Engineer: The target is large ribosomal subunit protein uL11 from Polyphaga: MPPKFDPTEIKYVYMRCVGGEVGATSSLAPKIGPLGLSPKKVGDDIAKGTADWKGLKITVQLKIQNRQATISVVPSASSLIIRALKEPPRDRKKQKNIKHTGNITFDEIIAIARQMRPRSMAKQLSGTVKEVLGTAQSVGCTIDGKAAHDVIDEVNEGTIEVPDE

The starting minibinder is: SEYQNSPEYKERRKERLELLMNRYSGFELIYYIMDKLDEMGLSKDYEKKYPEEKFEKMSKEEQVKILLEAYLKKKIITKDDLDEYLELLQ

This is the structural model for those sequences.
């Protein structure tokens, strides 16, 4: 007998996963089986929907309606940095041998920090900028060709000016 | 500066804490906190102390306190900021 469901009802399930990996059915089944979803299909959909984050621990949102799941990555500083790394650098004239996929500009860091500001407990934009720089360090990218920890030191010293907003 | 002591700045601080406390619940909040700890480079230190099962048993206030203390550790907020947030958590 098919499970009962309301085809107009929307439910959200949040999960941690490694991007690009097929989710194990044993870990998915308790969370989504009662909602009428195939753990195998959802696991495959998660792997496809998170391919850009291959190998990274991420949080995914499953929007579940009418026995279908829509997969999205929960916005985080790491996801925004990864997206920015795929854009062509606009102002990389200072560095002869920069990594095309491993560098972003400080202006892009500020833009990401503004997007993260509602989700940040930092009191000032500079604190959120340091959060984002810390994420860039973990991702392994550089900022204007500098290591993220050097840029953090420059923010702390006031050598790089961060707007109030 | 004068801006930081203004009523507008204090009101925005309260709004951010209330938004976090009201907007996220359950595993959404837990995973948000775990993501922030990971972004700060603290996930290795915190994964053994606060596995997911332990977070589930905590109150929302306790969960948010963990995040705020990590913010202090990374100097993203000041001790005065932490104390103010803790008062708002009740």
């Amino acid at each position: 007998m098919p499970p009962k469901f309301d085809p107009t009802e929307i439910k959200y399930v949040y999960m941690r996963c490694v991007g690009g990996e097929v989710g194990a059915t044993s870990s998915l089944a308790p969370k989504i089986g009662p909602l009428g979803l195939s753990p195998k299909k959802v696991g495959d959909d998660i792997a496809k929907g998170t391919a850009d984050w291959k190998g990274l621990k991420i949080t995914v949102q499953l929007k579940i309606q009418n026995r279908q799941a829509t997969i999205s990555v929960v916005p985080s500083a790491s996801s925004l940095i990864i997206r920015a790394l795929k854009e062509p650098p606009r102002d990389r004239k200072k560095q002869k041998n920069i990594k095309h996929t491993g560098n972003i500009t400080f202006d892009e860091i500020i833009a990401i920090a503004r997007q993260m500001r509602p989700r940040s407990m930092a009191k000032q934009l500079s604190g959120t900028v340091k959060e984002v720089l810390g994420t860039a360090q973990s991702v392994g990218c550089t900022i204007d060709g500098k290591a993220a920890h050097d840029v953090i030191d420059e923010v702390n010293e006031g050598t790089i000016e961060v707007p109030d907003e | 500066s004068e801006y930081q002591n203004s009523p507008e700045y204090k009101e925005r601080r309260k709004e951010r804490l209330e938004l976090l406390m009201n907007r996220y619940s359950g595993f959404e909040l837990i995973y948000y906190i775990m993501d922030k700890l990971d972004e700060m480079g603290l996930s290795k230190d915190y994964e053994k102390k606060y596995p997911e099962e332990k977070f589930e048993k905590m109150s929302k206030e306790e969960q948010v306190k963990i995040l705020l203390e990590a913010y202090l550790k990374k100097k993203i907020i000041t001790k005065d900021d932490l104390d103010e947030y803790l008062e708002l958590l009740q």

Analyst: All structures and mutation effects here are inferred by computation, not measured.

Engineer: How is binding affected by mutating the binder's Arg13 to Ile and Tyr71 to Gln?

Analyst: It isn't, really, in the prediction, so the starting design remains our template, the best so far. Ile13 trades a like-charge contact with target Lys123 for packing against target Met121, while Gln71 gives up tyrosine's contacts with target Met121, Ala122 and Glu131. A gain may offset a loss, though the pose also shifts.

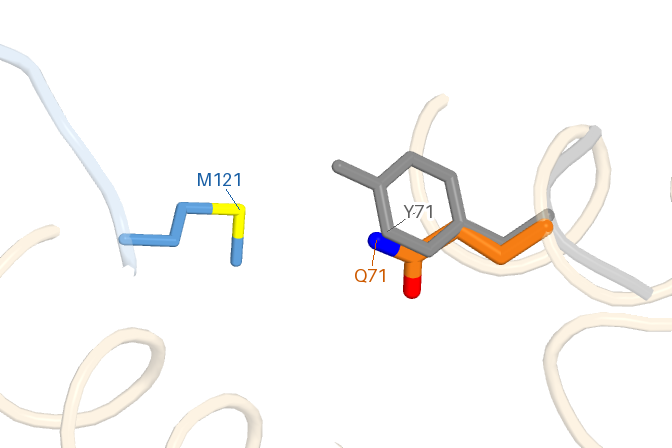
Tyr71 to Gln near target Met121, with the old binder laid onto the new pose, the old side chain gray, the new orange and the target blue. Dashes in these pictures mark polar contacts in a single prediction; the text counts only contacts that most of the models share.

Engineer: What do Glu28 to Met and Leu68 to Arg do to recognition of the target?

Analyst: Predicted recognition suffers, and the mutant has no reliable placement. In the template, Glu28 rests against target Tyr14 and Leu68 against target Met121. A charge beside that greasy methionine may be costly, but either mutation could be responsible.

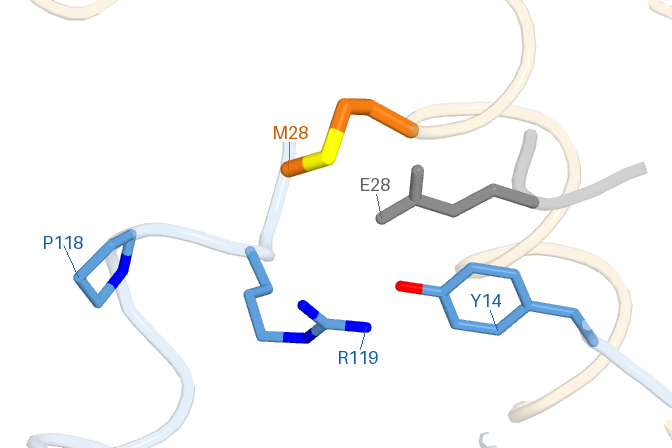
Glu28 to Met, laid onto the earlier pose, with target Tyr14, Pro118 and Arg119.

Engineer: Tell me whether Ile33 to Leu leaves binding better or worse than the template's.

Analyst: Worse, as modelled, with an uncertain pose. Ile33, in the binder's second helix, has no lasting target contact, so contacts don't explain this.

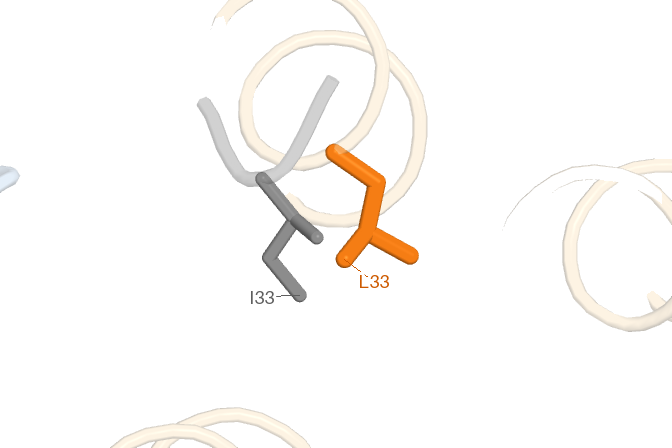
Ile33 to Leu, with no target residue close enough to draw.

Engineer: Rate Arg13 to Gln with Tyr32 to Met: helps, hurts or neutral?

Analyst: Helps greatly, by prediction, and this mutant becomes the template. In the first helix, Gln13 removes a positive charge beside target Lys123 and hydrogen-bonds to its backbone. In the second, Met32 loses tyrosine's bond to the backbone of target Arg119 but still packs there, and that arginine gains packing from binder Tyr24 and a salt bridge with binder Glu28. Less repulsion and a better-seated arginine are both plausible, and neither mutation can take the credit alone.

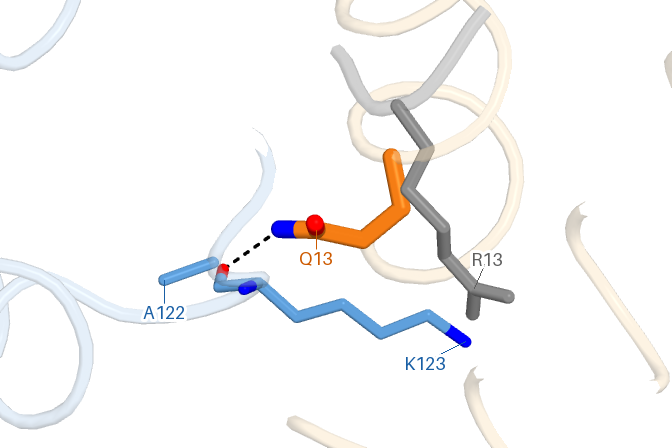
Arg13 to Gln with target Ala122 and Lys123.

Engineer: Does Leu17 to Met reduce the binder's hold?

Analyst: Yes, the predicted hold drops sharply. This first-helix position still touches target Met121, but binder Tyr71 loses its hydrogen bond to that residue's backbone, and binder Tyr31 comes off target Thr59. Branched leucine may seat Met121 better than a flexible chain does.

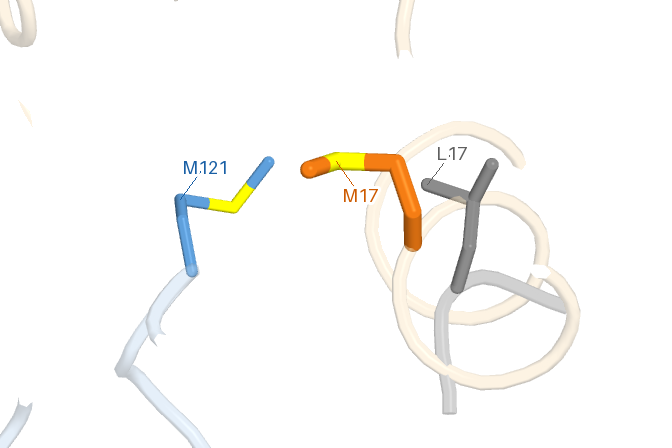
Leu17 to Met with target Met121.

Engineer: How is binding affected by Asp35 to Glu?

Analyst: Very negatively, in the prediction. Asp35, on the second helix, forms a salt bridge with target Arg16 and a hydrogen bond with target Thr59. Glutamate keeps the bridge, drops Thr59 and reaches target Arg119, which loses binder Tyr24 and Glu28. The charge is unchanged, so the added length seems to be the trouble.

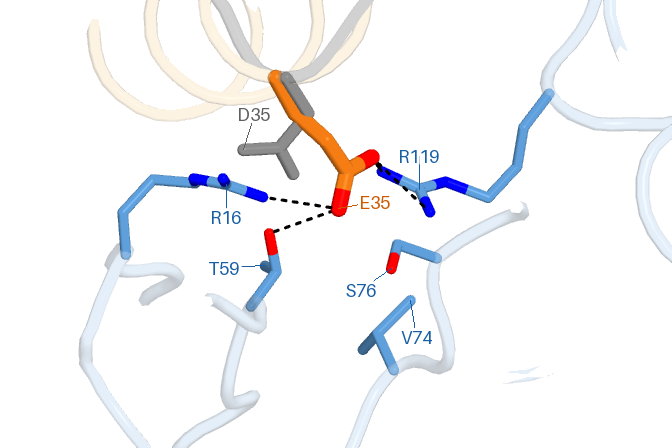
Asp35 to Glu with target Arg16, Thr59 and Arg119.

Engineer: What happens to recognition with Met34 to Phe and Lys36 to Gly?

Analyst: Modelled recognition suffers badly. Phe34 lies against target Arg16 as methionine did, but Gly36 forfeits lysine's salt bridge with target Glu131 and its bond to the backbone of target Arg119. Glycine may also loosen the helix, though the two mutations aren't separated.

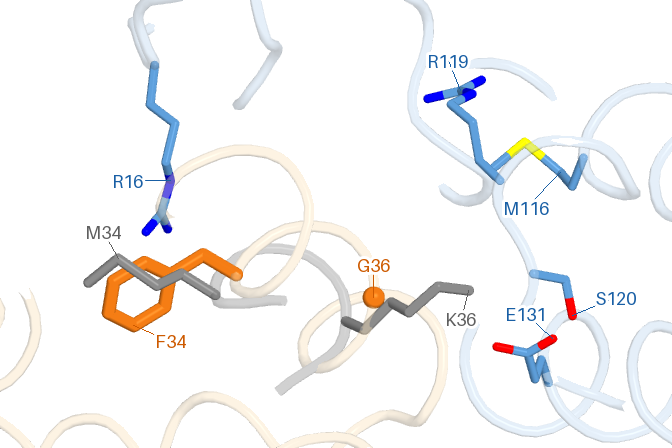
Lys36 to Gly and Met34 to Phe with target Arg16, Arg119 and Glu131.

Engineer: Is binding better or worse than the template's with Glu39 to Asn?

Analyst: Far worse, as computed. From the second helix, Glu39 hydrogen-bonds with target Ser76, Ala77 and Ser78. Asn39 contacts only target Thr135, probably lacking the reach and charge to engage those hydroxyl and backbone groups.

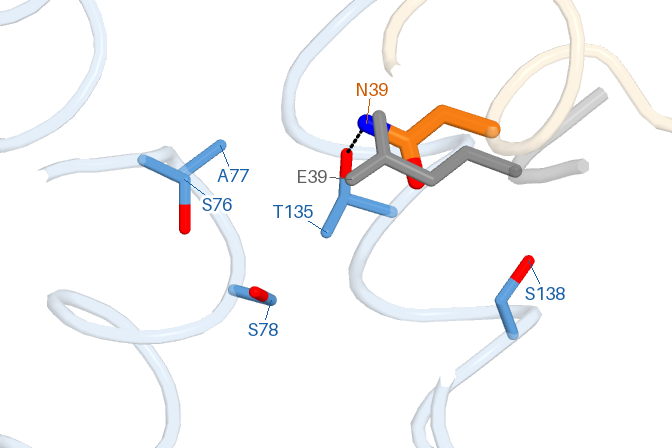
Glu39 to Asn with target Ser76, Ala77, Ser78 and Thr135.

Engineer: Rate Phe27 to Gly with Asp35 to Thr.

Analyst: Hurts predicted binding heavily. Phe27 only grazes target Tyr14, and glycine makes no steady contact. Thr35 hydrogen-bonds to target Arg16 and Thr59 but cannot form aspartate's salt bridge. The lost charge, a floppier second helix, or both could account for it.

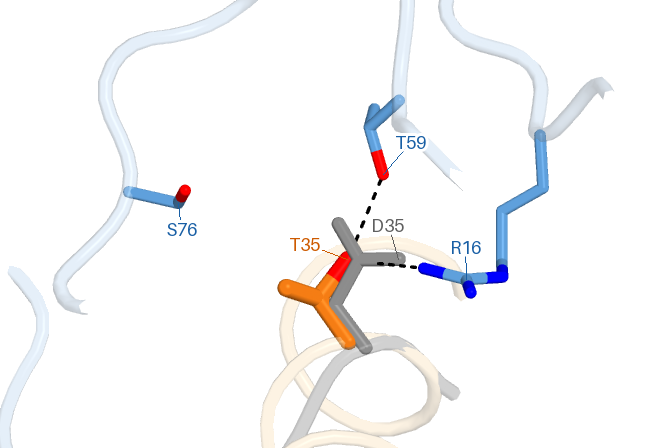
Asp35 to Thr with target Arg16, Thr59 and Ser76.

Engineer: Does Leu20 to Ser weaken the hold?

Analyst: Yes, the expected hold is much weaker, and no dependable pose emerges. Leu20, in the first helix, packs against target Met121, and small, polar serine probably cannot replace that hydrophobic cover.

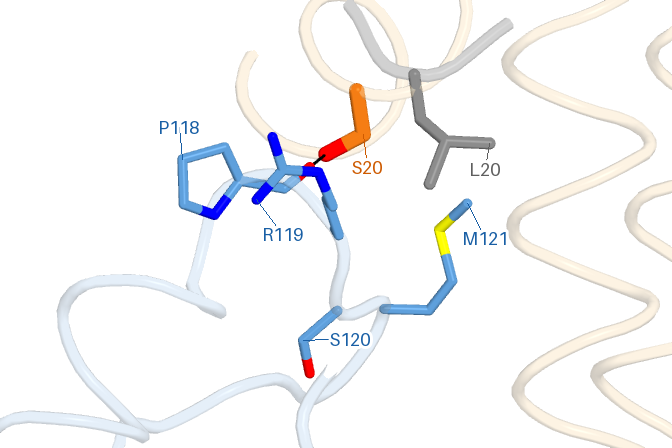
Leu20 to Ser with target Pro118, Arg119, Ser120 and Met121.

Engineer: How do Leu20 to Tyr and Glu28 to Gln affect binding?

Analyst: Very negatively, as modelled. Tyr20 spreads across target Arg119, Ser120 and Met121, while binder Tyr71 loses its bond to the Met121 backbone. Gln28 hydrogen-bonds to target Tyr14 but gives up the Arg119 salt bridge. Crowding and lost charge may both contribute.

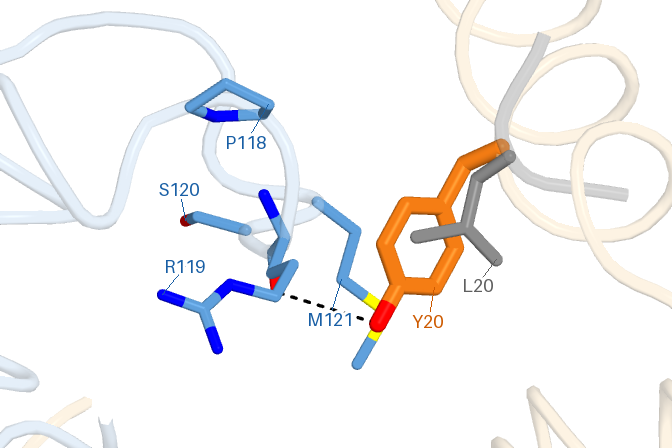
Leu20 to Tyr with target Pro118, Arg119, Ser120 and Met121.

Engineer: What is the effect of Phe27 to Met on recognition?

Analyst: Predicted recognition looks essentially the same, and the template stays. Only a glancing contact with target Tyr14 disappears, suggesting that the binder's ring adds little here.

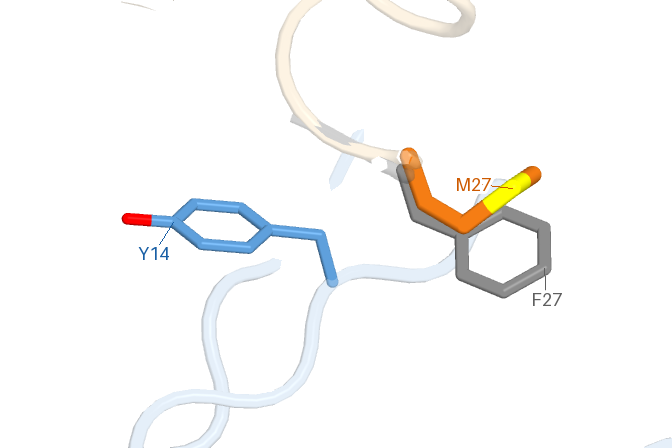
Phe27 to Met with target Tyr14.

Engineer: Tell me whether Glu87 to Lys leaves binding better or worse.

Analyst: Better, by prediction, and this mutant is the new template. Neither side chain at this sixth-helix position steadily touches the target, and binder Tyr9 loses a bond to the backbone of target Lys123. The contacts leave the gain unexplained.

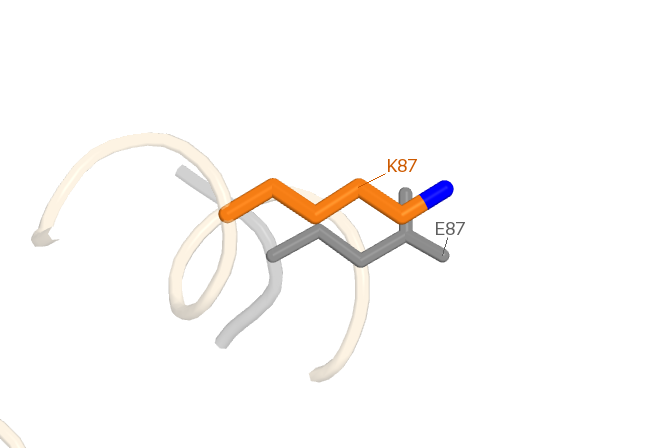
Glu87 to Lys, with no target residue near enough to draw.

Engineer: Do Glu28 to Ile and Ile76 to Phe help, hurt or do neither?

Analyst: They hurt modelled binding greatly. Ile28 still meets target Tyr14 but cannot pair with target Arg119. In a binder loop, Ile76 sits against target Ala122, Gly127 and Glu131, whereas Phe76 lies on target Lys130 and Glu131. The ring may fit that spot poorly, but its share of the loss is unknown.

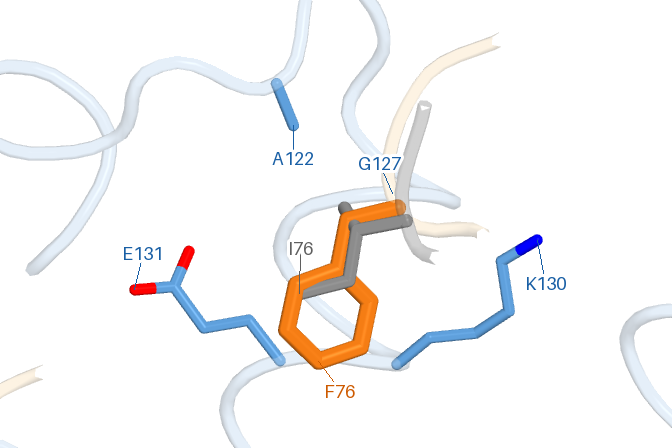
Ile76 to Phe with target Ala122, Gly127, Lys130 and Glu131.

Engineer: Does Glu28 to Asp reduce the hold?

Analyst: Yes, the predicted hold is reduced. Asp28 keeps the charge and the packing against target Tyr14, yet loses the salt bridge with target Arg119. As a lone mutation, it suggests that glutamate's reach matters.

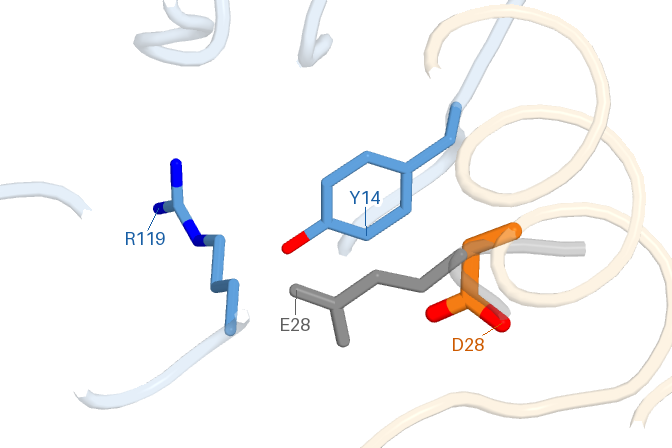
Glu28 to Asp with target Tyr14 and Arg119.

Engineer: How is binding affected by Tyr71 to Arg?

Analyst: Very negatively, in the prediction, and the binder's placement becomes uncertain. Tyr71, on the fifth helix, packs against target Met121, Ala122 and Glu131, hydrogen-bonding to Glu131 and the Met121 backbone. Glutamine here is tolerated alongside Ile13 in the starting design, so the cost may reflect arginine itself or the different template as well as the missing ring.

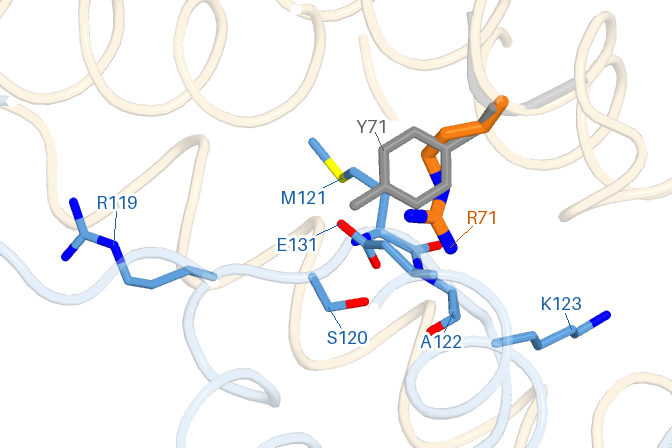
Tyr71 to Arg, laid onto the earlier pose, with target Met121, Ala122 and Glu131.

Engineer: What do the binder's Arg16 to Met and Lys36 to Ser do to recognition?

Analyst: Computed recognition suffers severely, with no trustworthy pose. Binder Arg16, in the first helix, bonds to the target backbone at Arg117, Ser120 and Ala122, which methionine's side chain cannot do. Serine is probably too short for lysine's links to target Arg119 and Glu131. Either loss could matter.

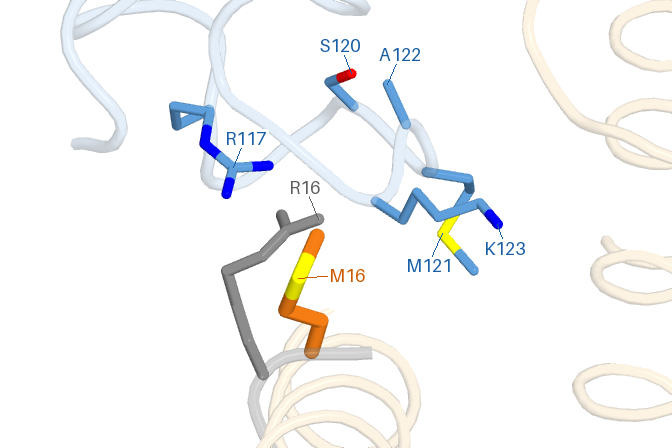
Binder Arg16 to Met with target Arg117, Ser120 and Ala122.

Engineer: Is binding better or worse with Asp35 to Ser and Ile76 to Gln?

Analyst: Far worse, as predicted, and the mutant cannot be placed with confidence. Ser35 removes the charge that pairs with target Arg16, while Gln76 puts a polar group where isoleucine meets target Ala122 and Gly127. Their effects can't be told apart.

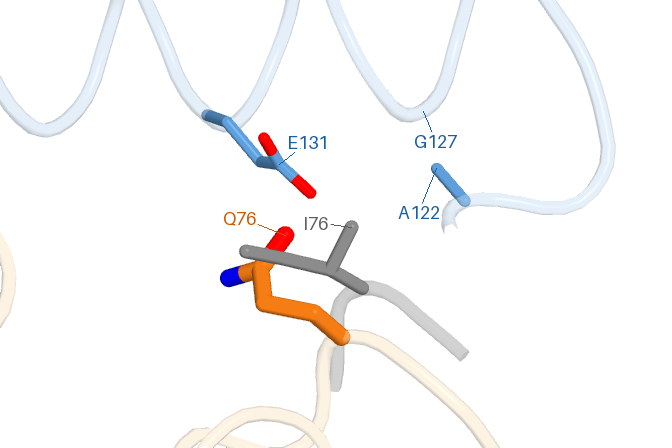
Ile76 to Gln with target Ala122, Gly127 and Glu131.

Engineer: Which design comes out best overall?

Analyst: The one carrying Arg13 to Gln, Tyr32 to Met and Glu87 to Lys. It is predicted to bind far better than the start, with a confidently modelled interface: SEYQNSPEYKERQKERLELLMNRYSGFELIYMIMDKLDEMGLSKDYEKKYPEEKFEKMSKEEQVKILLEAYLKKKIITKDDLDEYLKLLQ

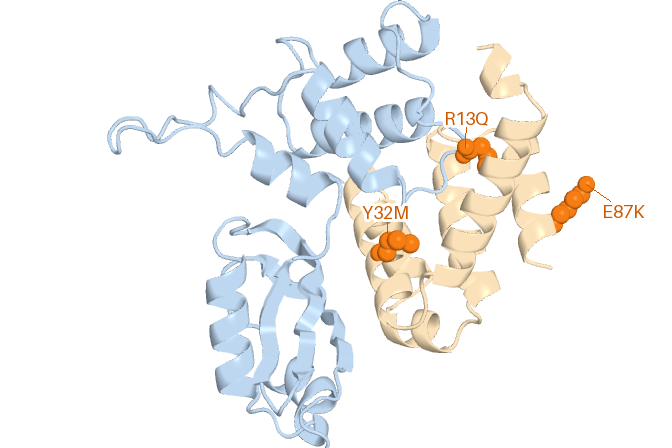
The final complex, with the target pale blue, the binder pale orange and side chains that differ from the start as orange spheres.

Engineer: What does this target want from a binder?

Analyst: The predictions favor a fitted hydrophobic cradle for target Met121, built from binder Leu17, Leu20, Leu68 and Tyr71. Along the binder's second helix, they favor acids of particular lengths: Glu28 for target Arg119, Asp35 for target Arg16 and Thr59, and Glu39 for target Ser76 through Ser78.

Evidence from paired mutations also supports neutral Gln13 with Met32, long basic side chains at binder positions 16 and 36 to reach the target's loop backbone, and compact, hydrophobic Ile76. Binder Ile33 and Lys87 are preferred for reasons the contacts don't show. The predictions argue against resizing those acids or removing their charge, reshaping Leu17 or Leu20, and putting arginine into the cradle around target Met121.